Side-chain replacements in a minibinder against a Cyclobacteriaceae antitoxin

A tryptophan, with its broad ring and its ring NH able to donate a hydrogen bond, is the most distinctive residue of this binding site. It sits in a largely hydrophobic helical patch bordered by loops and the end of the chain. The target is a putative toxin-antitoxin system antitoxin component of the TIGR02293 family, from Cyclobacteriaceae.

The target sequence, which may be one domain of the protein: MADKYSIKKLSSEYHPAILDIQELQYFFKTRTDMVSEPHPYLDDTMSFSETKVLFDFLDYSQHDVAEVMEVDPSTLFRWKKEDKTLTRLLTKTIKDMDKVIAKGVRIFGTEALFSAWLHTQNHALDHKKPADLMRDPYGLELVDQALEAMSWGSFL

The starting minibinder, 87 residues long: GLERELRETKEEKEENKEGFLKYLRKVIREIERVLEEGKGKESEEEIAEKVLAVIVKHAKTIVLYMNHAMTLTLEIARLEEEIREAQ

Modelled complex:
């Protein structure tokens, strides 16, 4: 009898990082049990202070953060002081950046190597640093595509 | 022609892979030395810090090899598409 468990056996012996829901985010992971009891307001938005860990990892200046948030420096200073609740759009932007970080750390194996890649000019990215591109939604997509290319056929 | 360029690009990718693996063997030997010298003498935290320092020391070179591999992989894909379209 052809055993459909052969597919399951292969799957159980193979642990791709992509299949783990916790690996789709790096800093802002969602626990599976918490998803079943949604609080739409809390599930949809982040506070300003919650973003600090991501921007510190990227080594972003306040100017870089202001660019991501699309606000001027005085507004950013006030948001930091108030610990402003970000809009759903900005929250999504931050979480999209975190998804790319999760992918990059997985591909490079360590934060140190991925951080080095983020801050090295890359010929395939018009000689720009990936970290600089991530401040912009179009640049974030380019970084994601570069990481995808590295994962598809870049094995030695 | 296109097929010569494809062959040459694949050769360059293989040369880059050989160089990268040789470099990685060097990095691995350095890490192994750190682990051996710290065994029974240093805390796990002290050893981990030294291993991380080896990774940081070599990070730029590792990234350059990987970026070169990615560039060549993209070029191979482009050339293969151009050859397919010429058929």
């Amino acid at each position: 009898m052809a055993d459909k468990y052969s597919i399951k056996k292969l799957s159980s012996e193979y642990h791709p990082a992509i299949l783990d829901i916790q690996e789709l985010q790096y800093f802002f992971k969602t626990r599976t049990d918490m998803v079943s009891e949604p609080h739409p307001y809390l599930d949809d938005t982040m506070s300003f202070s919650e973003t600090k860990v991501l921007f510190d990892f990227l080594d972003y200046s306040q100017h870089d953060v202001a660019e991501v948030m699309e606000v001027d420096p005085s507004t950013l200073f006030r948001w930091k002081k108030e610990d402003k609740t970000l809009t759903r759009l900005l929250t999504k932007t931050i979480k999209d950046m975190d998804k790319v970080i999760a992918k990059g750390v997985r591909i490079f194996g360590t934060e140190a190597l991925f951080s080095a890649w983020l801050h090295t000019q890359n010929h395939a990215l018009d000689h720009k640093k990936p970290a600089d591109l991530m401040r912009d939604p179009y640049g974030l997509e380019l970084v994601d595509q570069a990481l995808e290319a590295m994962s598809w056929g870049s094995f030695l | 022609g296109l097929e010569r360029e494809l062959r040459e690009t694949k050769e360059e990718k293989e040369e880059n892979k050989e160089g990268f693996l040789k470099y990685l063997r060097k990095v691995i030997r350095e890490i192994e030395r750190v682990l051996e010298e710290g065994k029974g003498k240093e805390s796990e935290e002290e050893i981990a810090e030294k291993v991380l320092a080896v990774i940081v020391k070599h990070a730029k070179t590792i990234v350059l090899y990987m970026n070169h591999a990615m560039t060549l992989t993209l070029e191979i894909a482009r050339l293969e598409e151009e050859i397919r379209e010429a058929q």

Every structure and binding outcome here is computed, and none is measured.

At the start, the binder meets the target mainly through helix 2. Its Ile62 rests on target Leu113, Val63 on Ala116, Trp117 and Thr120, Met66 on Phe108 and Met150, Met70 on Ala146, Ala149 and Met150, and Thr73 on Gly153. Binder Asn67 hydrogen-bonds to target Trp117 and Asn122, while Lys17 in helix 1 touches target Leu156. Each variant is made from the incumbent, the best design so far, and compared with it.

1. The predicted grip of the Asn67Thr variant on the target loosens sharply. Asparagine bonds to target Trp117 and Asn122, whereas the threonine variant has no reliable bound position. Threonine is polar too, but its shorter, branched side chain probably cannot reproduce the amide's bonds.

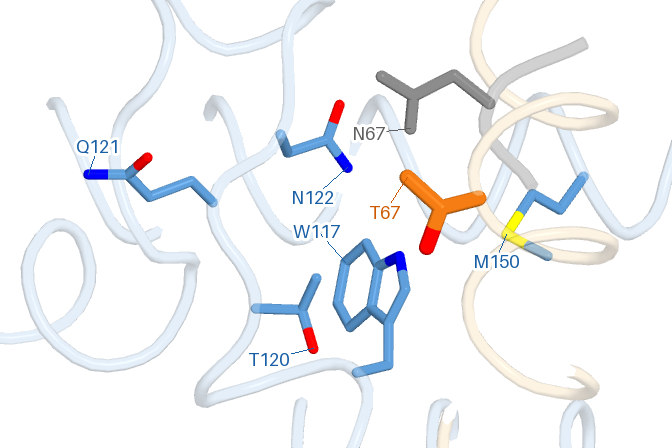
Asn67Thr, with the old side chain gray, the new one orange, and target residues including Trp117 and Asn122 blue. Dashes in these pictures mark polar contacts in a single prediction; a bond that most other predictions lack is treated as absent in the text.

2. A change is made to helix 2: Thr71Leu. The predicted outcome for binding is a steep decline. Threonine only grazes target His123 and Ala124, and with leucine the binder cannot be placed with confidence. A light contact need not mean spare room, and leucine may crowd this loop.

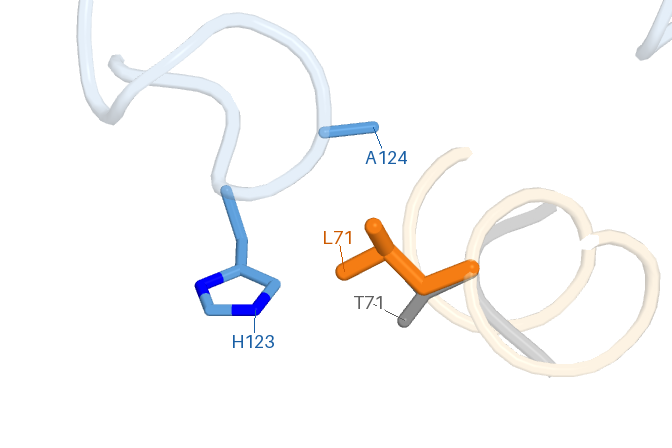
Thr71Leu laid onto the earlier pose, beside target His123 and Ala124.

3. Carrying Asn67Ser, the design is expected to bind far more weakly than the incumbent. No convincing complex emerges. Like threonine, serine offers a short hydroxyl, which suggests that bonding to target Trp117 and Asn122 takes the reach and geometry of an amide.

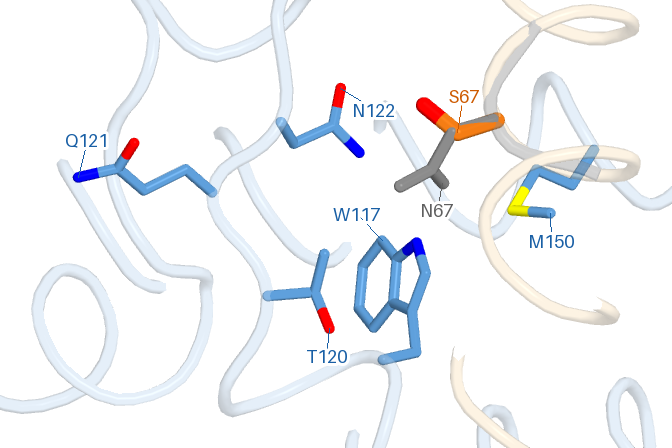
Asn67Ser laid onto the earlier pose, near target Trp117 and Asn122.

4. The computed effect of Ala69Gly on binding, judged against the incumbent, is a large improvement. Alanine at this helix 2 position makes no steady target contact, and glycine merely brushes target Ser154 and Phe155. Nearby, however, binder Met70 and Leu74 gain packing against target Ala124, and binder Thr71 against His123. Removing the methyl group may let the helix settle closer, outweighing glycine's usual cost to helix stability. This variant becomes the incumbent.

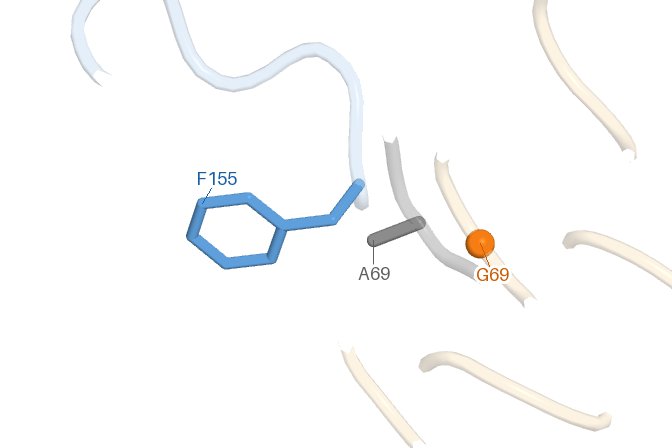
Ala69Gly beside target Phe155.

5. Met70Phe is flagged as making little difference to predicted affinity. In the incumbent, methionine touches target Ala124 and Ala146. Phenylalanine keeps these and adds target Ile7, Leu10, Ala149, Met150, Ser154 and Phe155, while binder Phe20 gains target Leu156. The position seems to accept either hydrophobic side chain, though the contacts do not explain why wider packing brings no benefit. Met70 stays.

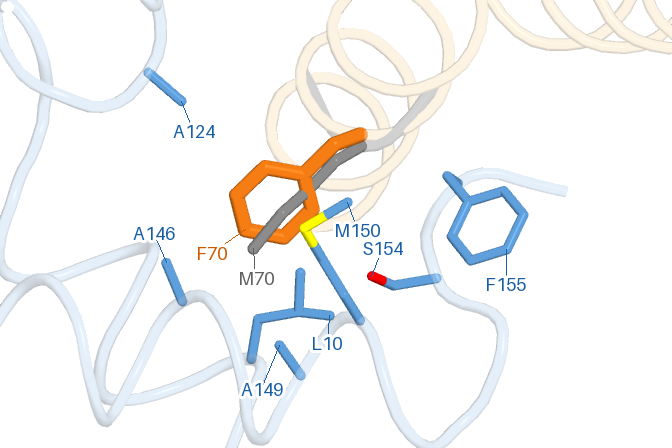
Met70Phe, with the old binder laid onto the new pose, among target Leu10, Ala124, Ala146, Met150 and Phe155.

6. The verdict on Met66Phe is reduced binding in the model. Methionine lies against target Phe108, Met150 and Phe155, whereas the ring meets Phe108 and Leu156, and the pose shifts. Binder Lys13 trades target Leu156 for Phe155 and a hydrogen bond to the Ser154 backbone. Binder Lys17 picks up Leu156, and binder Phe20 loses Phe155. A rigid ring probably fits this space less well than a flexible chain.

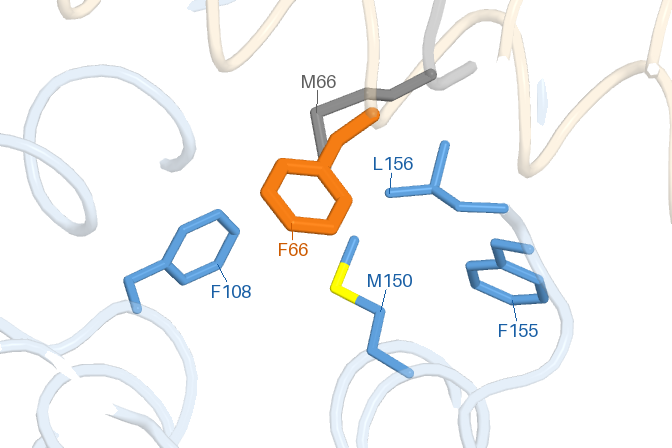
Met66Phe with target Phe108, Met150, Phe155 and Leu156.

7. The modelled grip of the Lys13Met variant loosens greatly. Lysine, in helix 1, leans on target Leu156, but methionine only skims Ser154 and Phe155. Binder Thr73 gains target Trp152 while losing its hydrogen bond to the Ser154 backbone, and binder Thr71 and Leu74 lose target His123 and Ala124. Leu156 ends the modelled chain, so lysine's positive charge may suit the terminal carboxylate, although the contact seen is only packing.

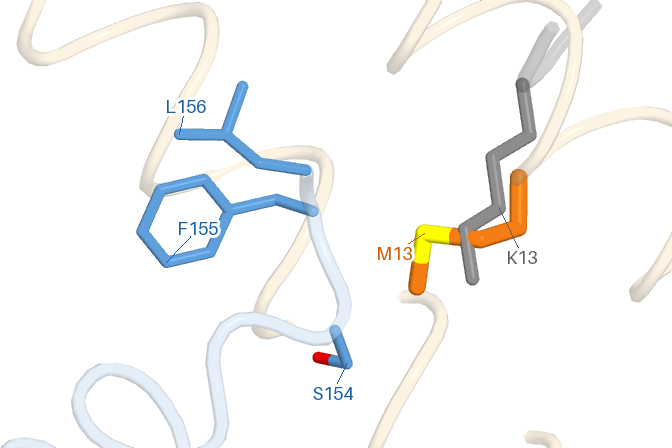
Lys13Met beside target Ser154, Phe155 and Leu156.

8. Helix 1 receives the replacement Phe20Asn, and the outcome is a large decline in predicted binding. Phenylalanine packs against target Phe155, while asparagine scarcely reaches Phe155 or Leu156. The pose shifts, separating binder Lys13 from target Leu156 and binder Met70 from target Ala124, and breaking the bond from binder Thr73 to Ser154. A small polar amide is probably a poor substitute for a ring against this hydrophobic tail.

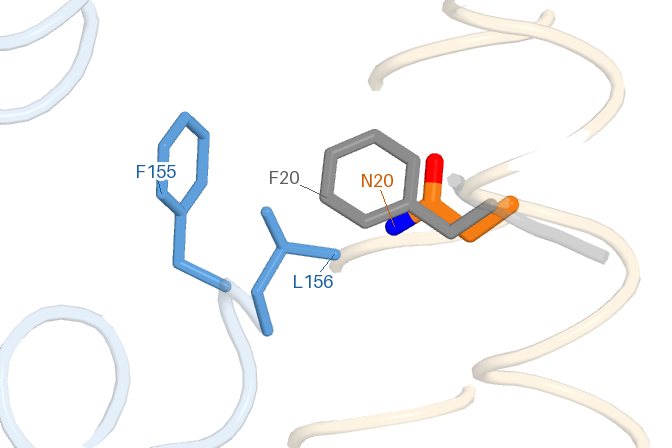
Phe20Asn, with the old binder laid onto the new pose, near target Phe155 and Leu156.

9. Carrying Gly69Met, the design is predicted to be a much weaker binder than the incumbent. Glycine lies just within reach of target Ser154 and Phe155, and methionine leaves no dependable pose. The added side chain plausibly occupies space that the target's tail needs.

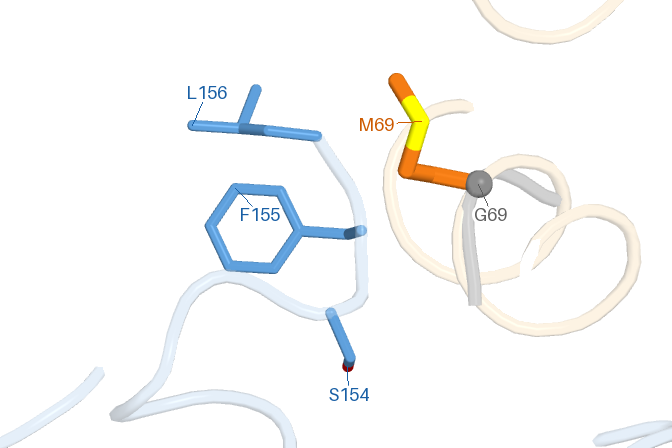
Gly69Met laid onto the earlier pose, with target Ser154, Phe155 and Leu156.

10. The effect of Met66Ser on computed binding is a large reduction. Methionine's partners, target Phe108, Met150 and Phe155, are all hydrophobic, and the serine variant cannot be positioned reliably. Serine is probably too short and polar to fill the space. Together with Met66Phe, this suggests that shape and hydrophobicity both matter.

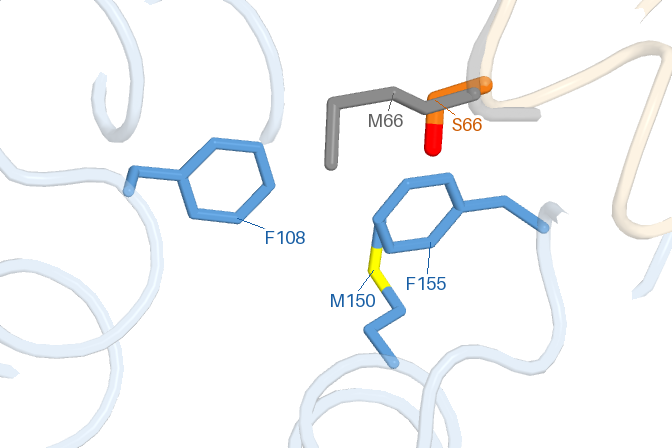
Met66Ser laid onto the earlier pose, among target Phe108, Met150 and Phe155.

11. Gly69Ile is flagged for a large predicted loss of affinity. Glycine's light touch on target Ser154 and Phe155 gives way to an uncertain complex. Alanine, methionine and isoleucine all rank far below glycine, as expected if there is little room for any side chain.

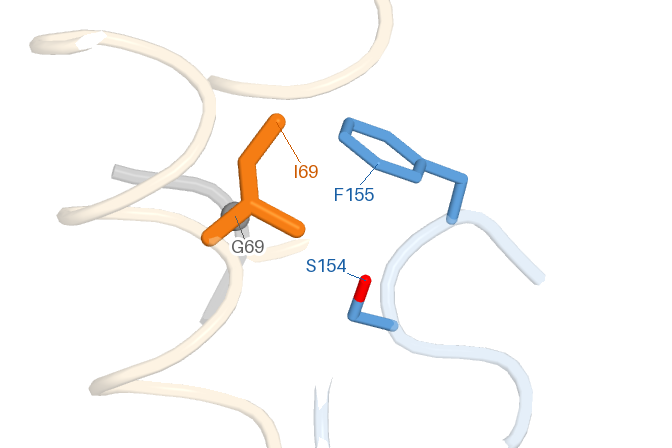
Gly69Ile beside target Ser154 and Phe155.

12. The computed verdict on Ala59Phe is greatly reduced binding. Alanine in helix 2 sits against target Leu113, and phenylalanine yields no trustworthy pose. A ring suits leucine chemically, but it probably cannot fit where a methyl group already makes contact.

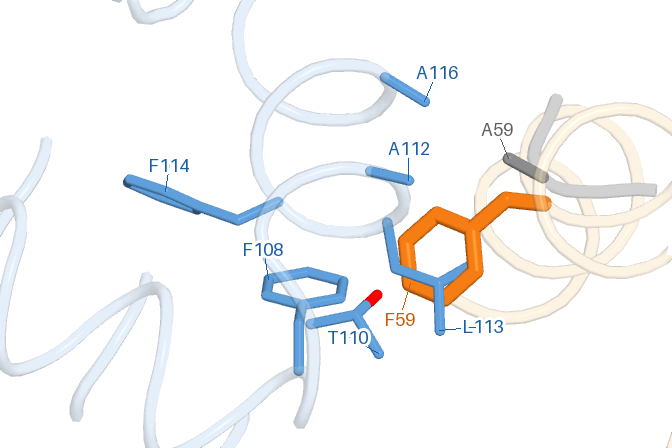
Ala59Phe laid onto the earlier pose, near target Phe108, Ala112, Leu113 and Ala116.

13. The expected grip of the Lys13Thr variant is far looser. Lysine's contact with target Leu156 disappears, and threonine finds no steady partner. Binder Phe20 gains Leu156, but binder Met70 and Leu74 lose target Ala124, and binder Thr73 loses its bond to Ser154. Threonine lacks both the length and the charge of lysine, and either could matter.

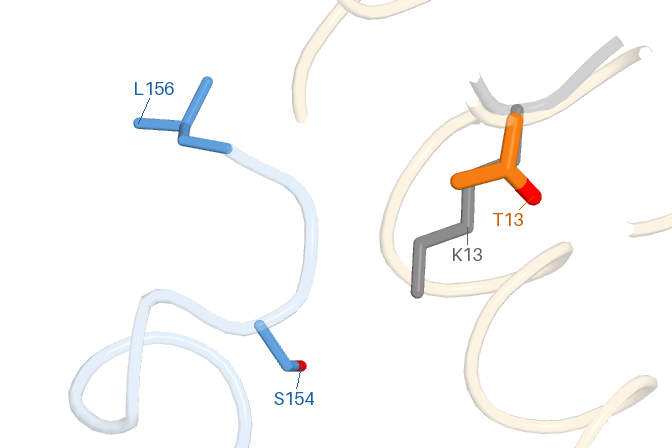
Lys13Thr with target Ser154 and Leu156.

14. The binder is changed by Lys13Ala, and predicted binding falls steeply. Alanine holds neither target Leu156 nor any other steady partner. Binder Met70 exchanges target Ala124 for Ala149, while binder Thr71 and Leu74 lose target His123 and Ala124. Each replacement of Lys13 disturbs helix 2 contacts, so this lysine may steady the wider interface.

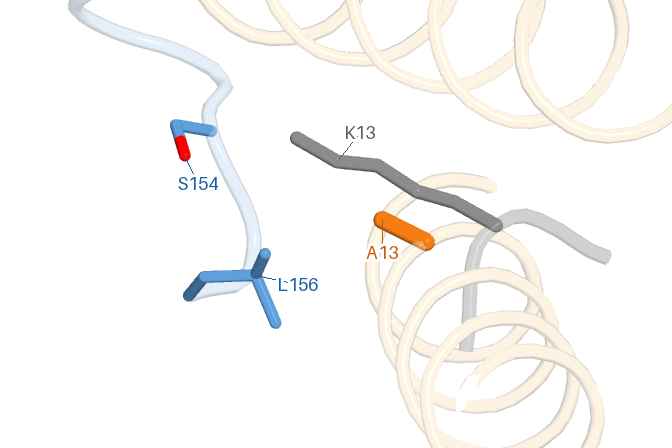
Lys13Ala with target Ser154 and Leu156.

15. Carrying Val63Ile, the design is modelled as a far weaker binder than the incumbent. Valine nestles against target Ala116, Trp117 and Thr120, but isoleucine gives no well-defined complex. The replacement adds just one carbon, which suggests that the fit is already tight.

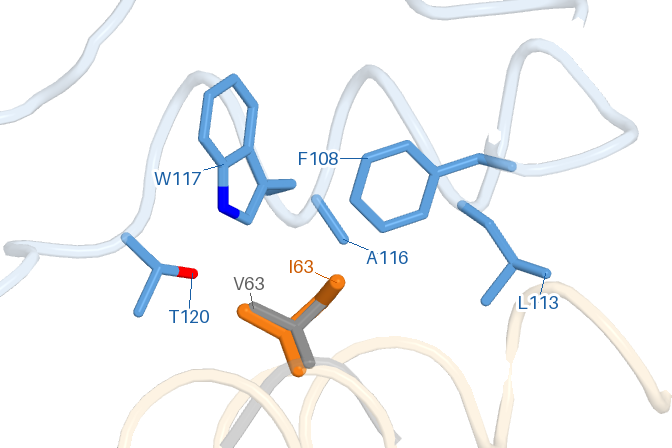
Val63Ile laid onto the earlier pose, near target Ala116, Trp117 and Thr120.

16. The predicted effect of Leu35Lys on binding is an improvement. Neither residue at this helix 1 position makes steady contact with the target. Elsewhere, binder Phe20 gains target Leu156 and binder Met70 loses target Ala124, which does not clearly explain the result. Lysine may simply suit this part of the binder's own fold better. This variant, which retains Ala69Gly, becomes the incumbent.

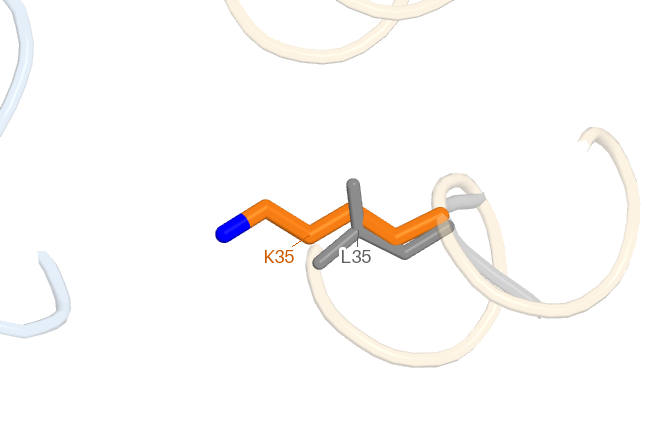
Leu35Lys, with the old binder laid onto the new pose and no target residue close enough to draw.

17. The flag on Asn67Lys is a large loss of computed affinity. The pose in which asparagine bonds to target Trp117 and Asn122 gives way to no reliable arrangement. Lysine has ample reach, but its charged tip can only donate hydrogen bonds, so it probably cannot stand in for the amide.

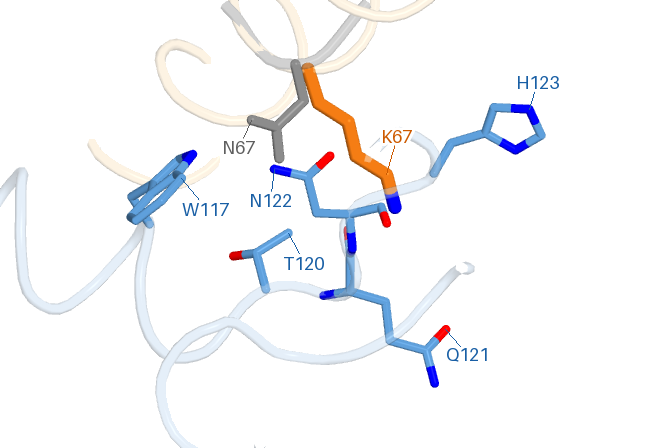
Asn67Lys laid onto the earlier pose, near target Trp117, Asn122 and His123.

The best design overall carries Ala69Gly and Leu35Lys. It ranks far above the start, and its interface is predicted with confidence.

Its sequence: GLERELRETKEEKEENKEGFLKYLRKVIREIERVKEEGKGKESEEEIAEKVLAVIVKHAKTIVLYMNHGMTLTLEIARLEEEIREAQ

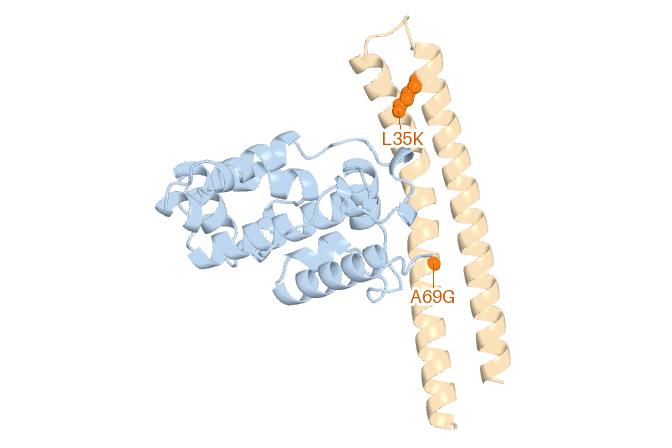
The final complex, with the target pale blue, the binder pale orange, and the Ala69Gly and Leu35Lys replacements as orange spheres.

Against this target, the predictions favor a closely fitted helix 2 with asparagine at position 67, hydrogen-bonded to target Trp117 and Asn122. Around it they favor hydrophobic side chains of the proper size: a small alanine at 59, valine at 63 against target Ala116, Trp117 and Thr120, and flexible methionine at 66 against target Phe108, Met150 and Phe155. Position 70 accepts methionine or phenylalanine. Glycine is preferred at 69, and threonine over leucine at 71, beside target His123. Other contacts go untested by replacement: binder Ile55 and Ile62 on target Leu113, Lys60 on Thr120, Leu74 on Ala124, and Thr73 bonded to the Ser154 backbone.

On helix 1, the predictions favor holding the target's tail, with binder Lys13 joining Lys17 against target Leu156, and an aromatic ring at 20 against target Phe155 and Leu156. Away from the interface, they prefer lysine to leucine at 35. They disfavor added bulk at 59, 63, 69 and 71, a ring or a small polar group at 66, a small polar group at 20, and every tested substitute for Lys13 or Asn67.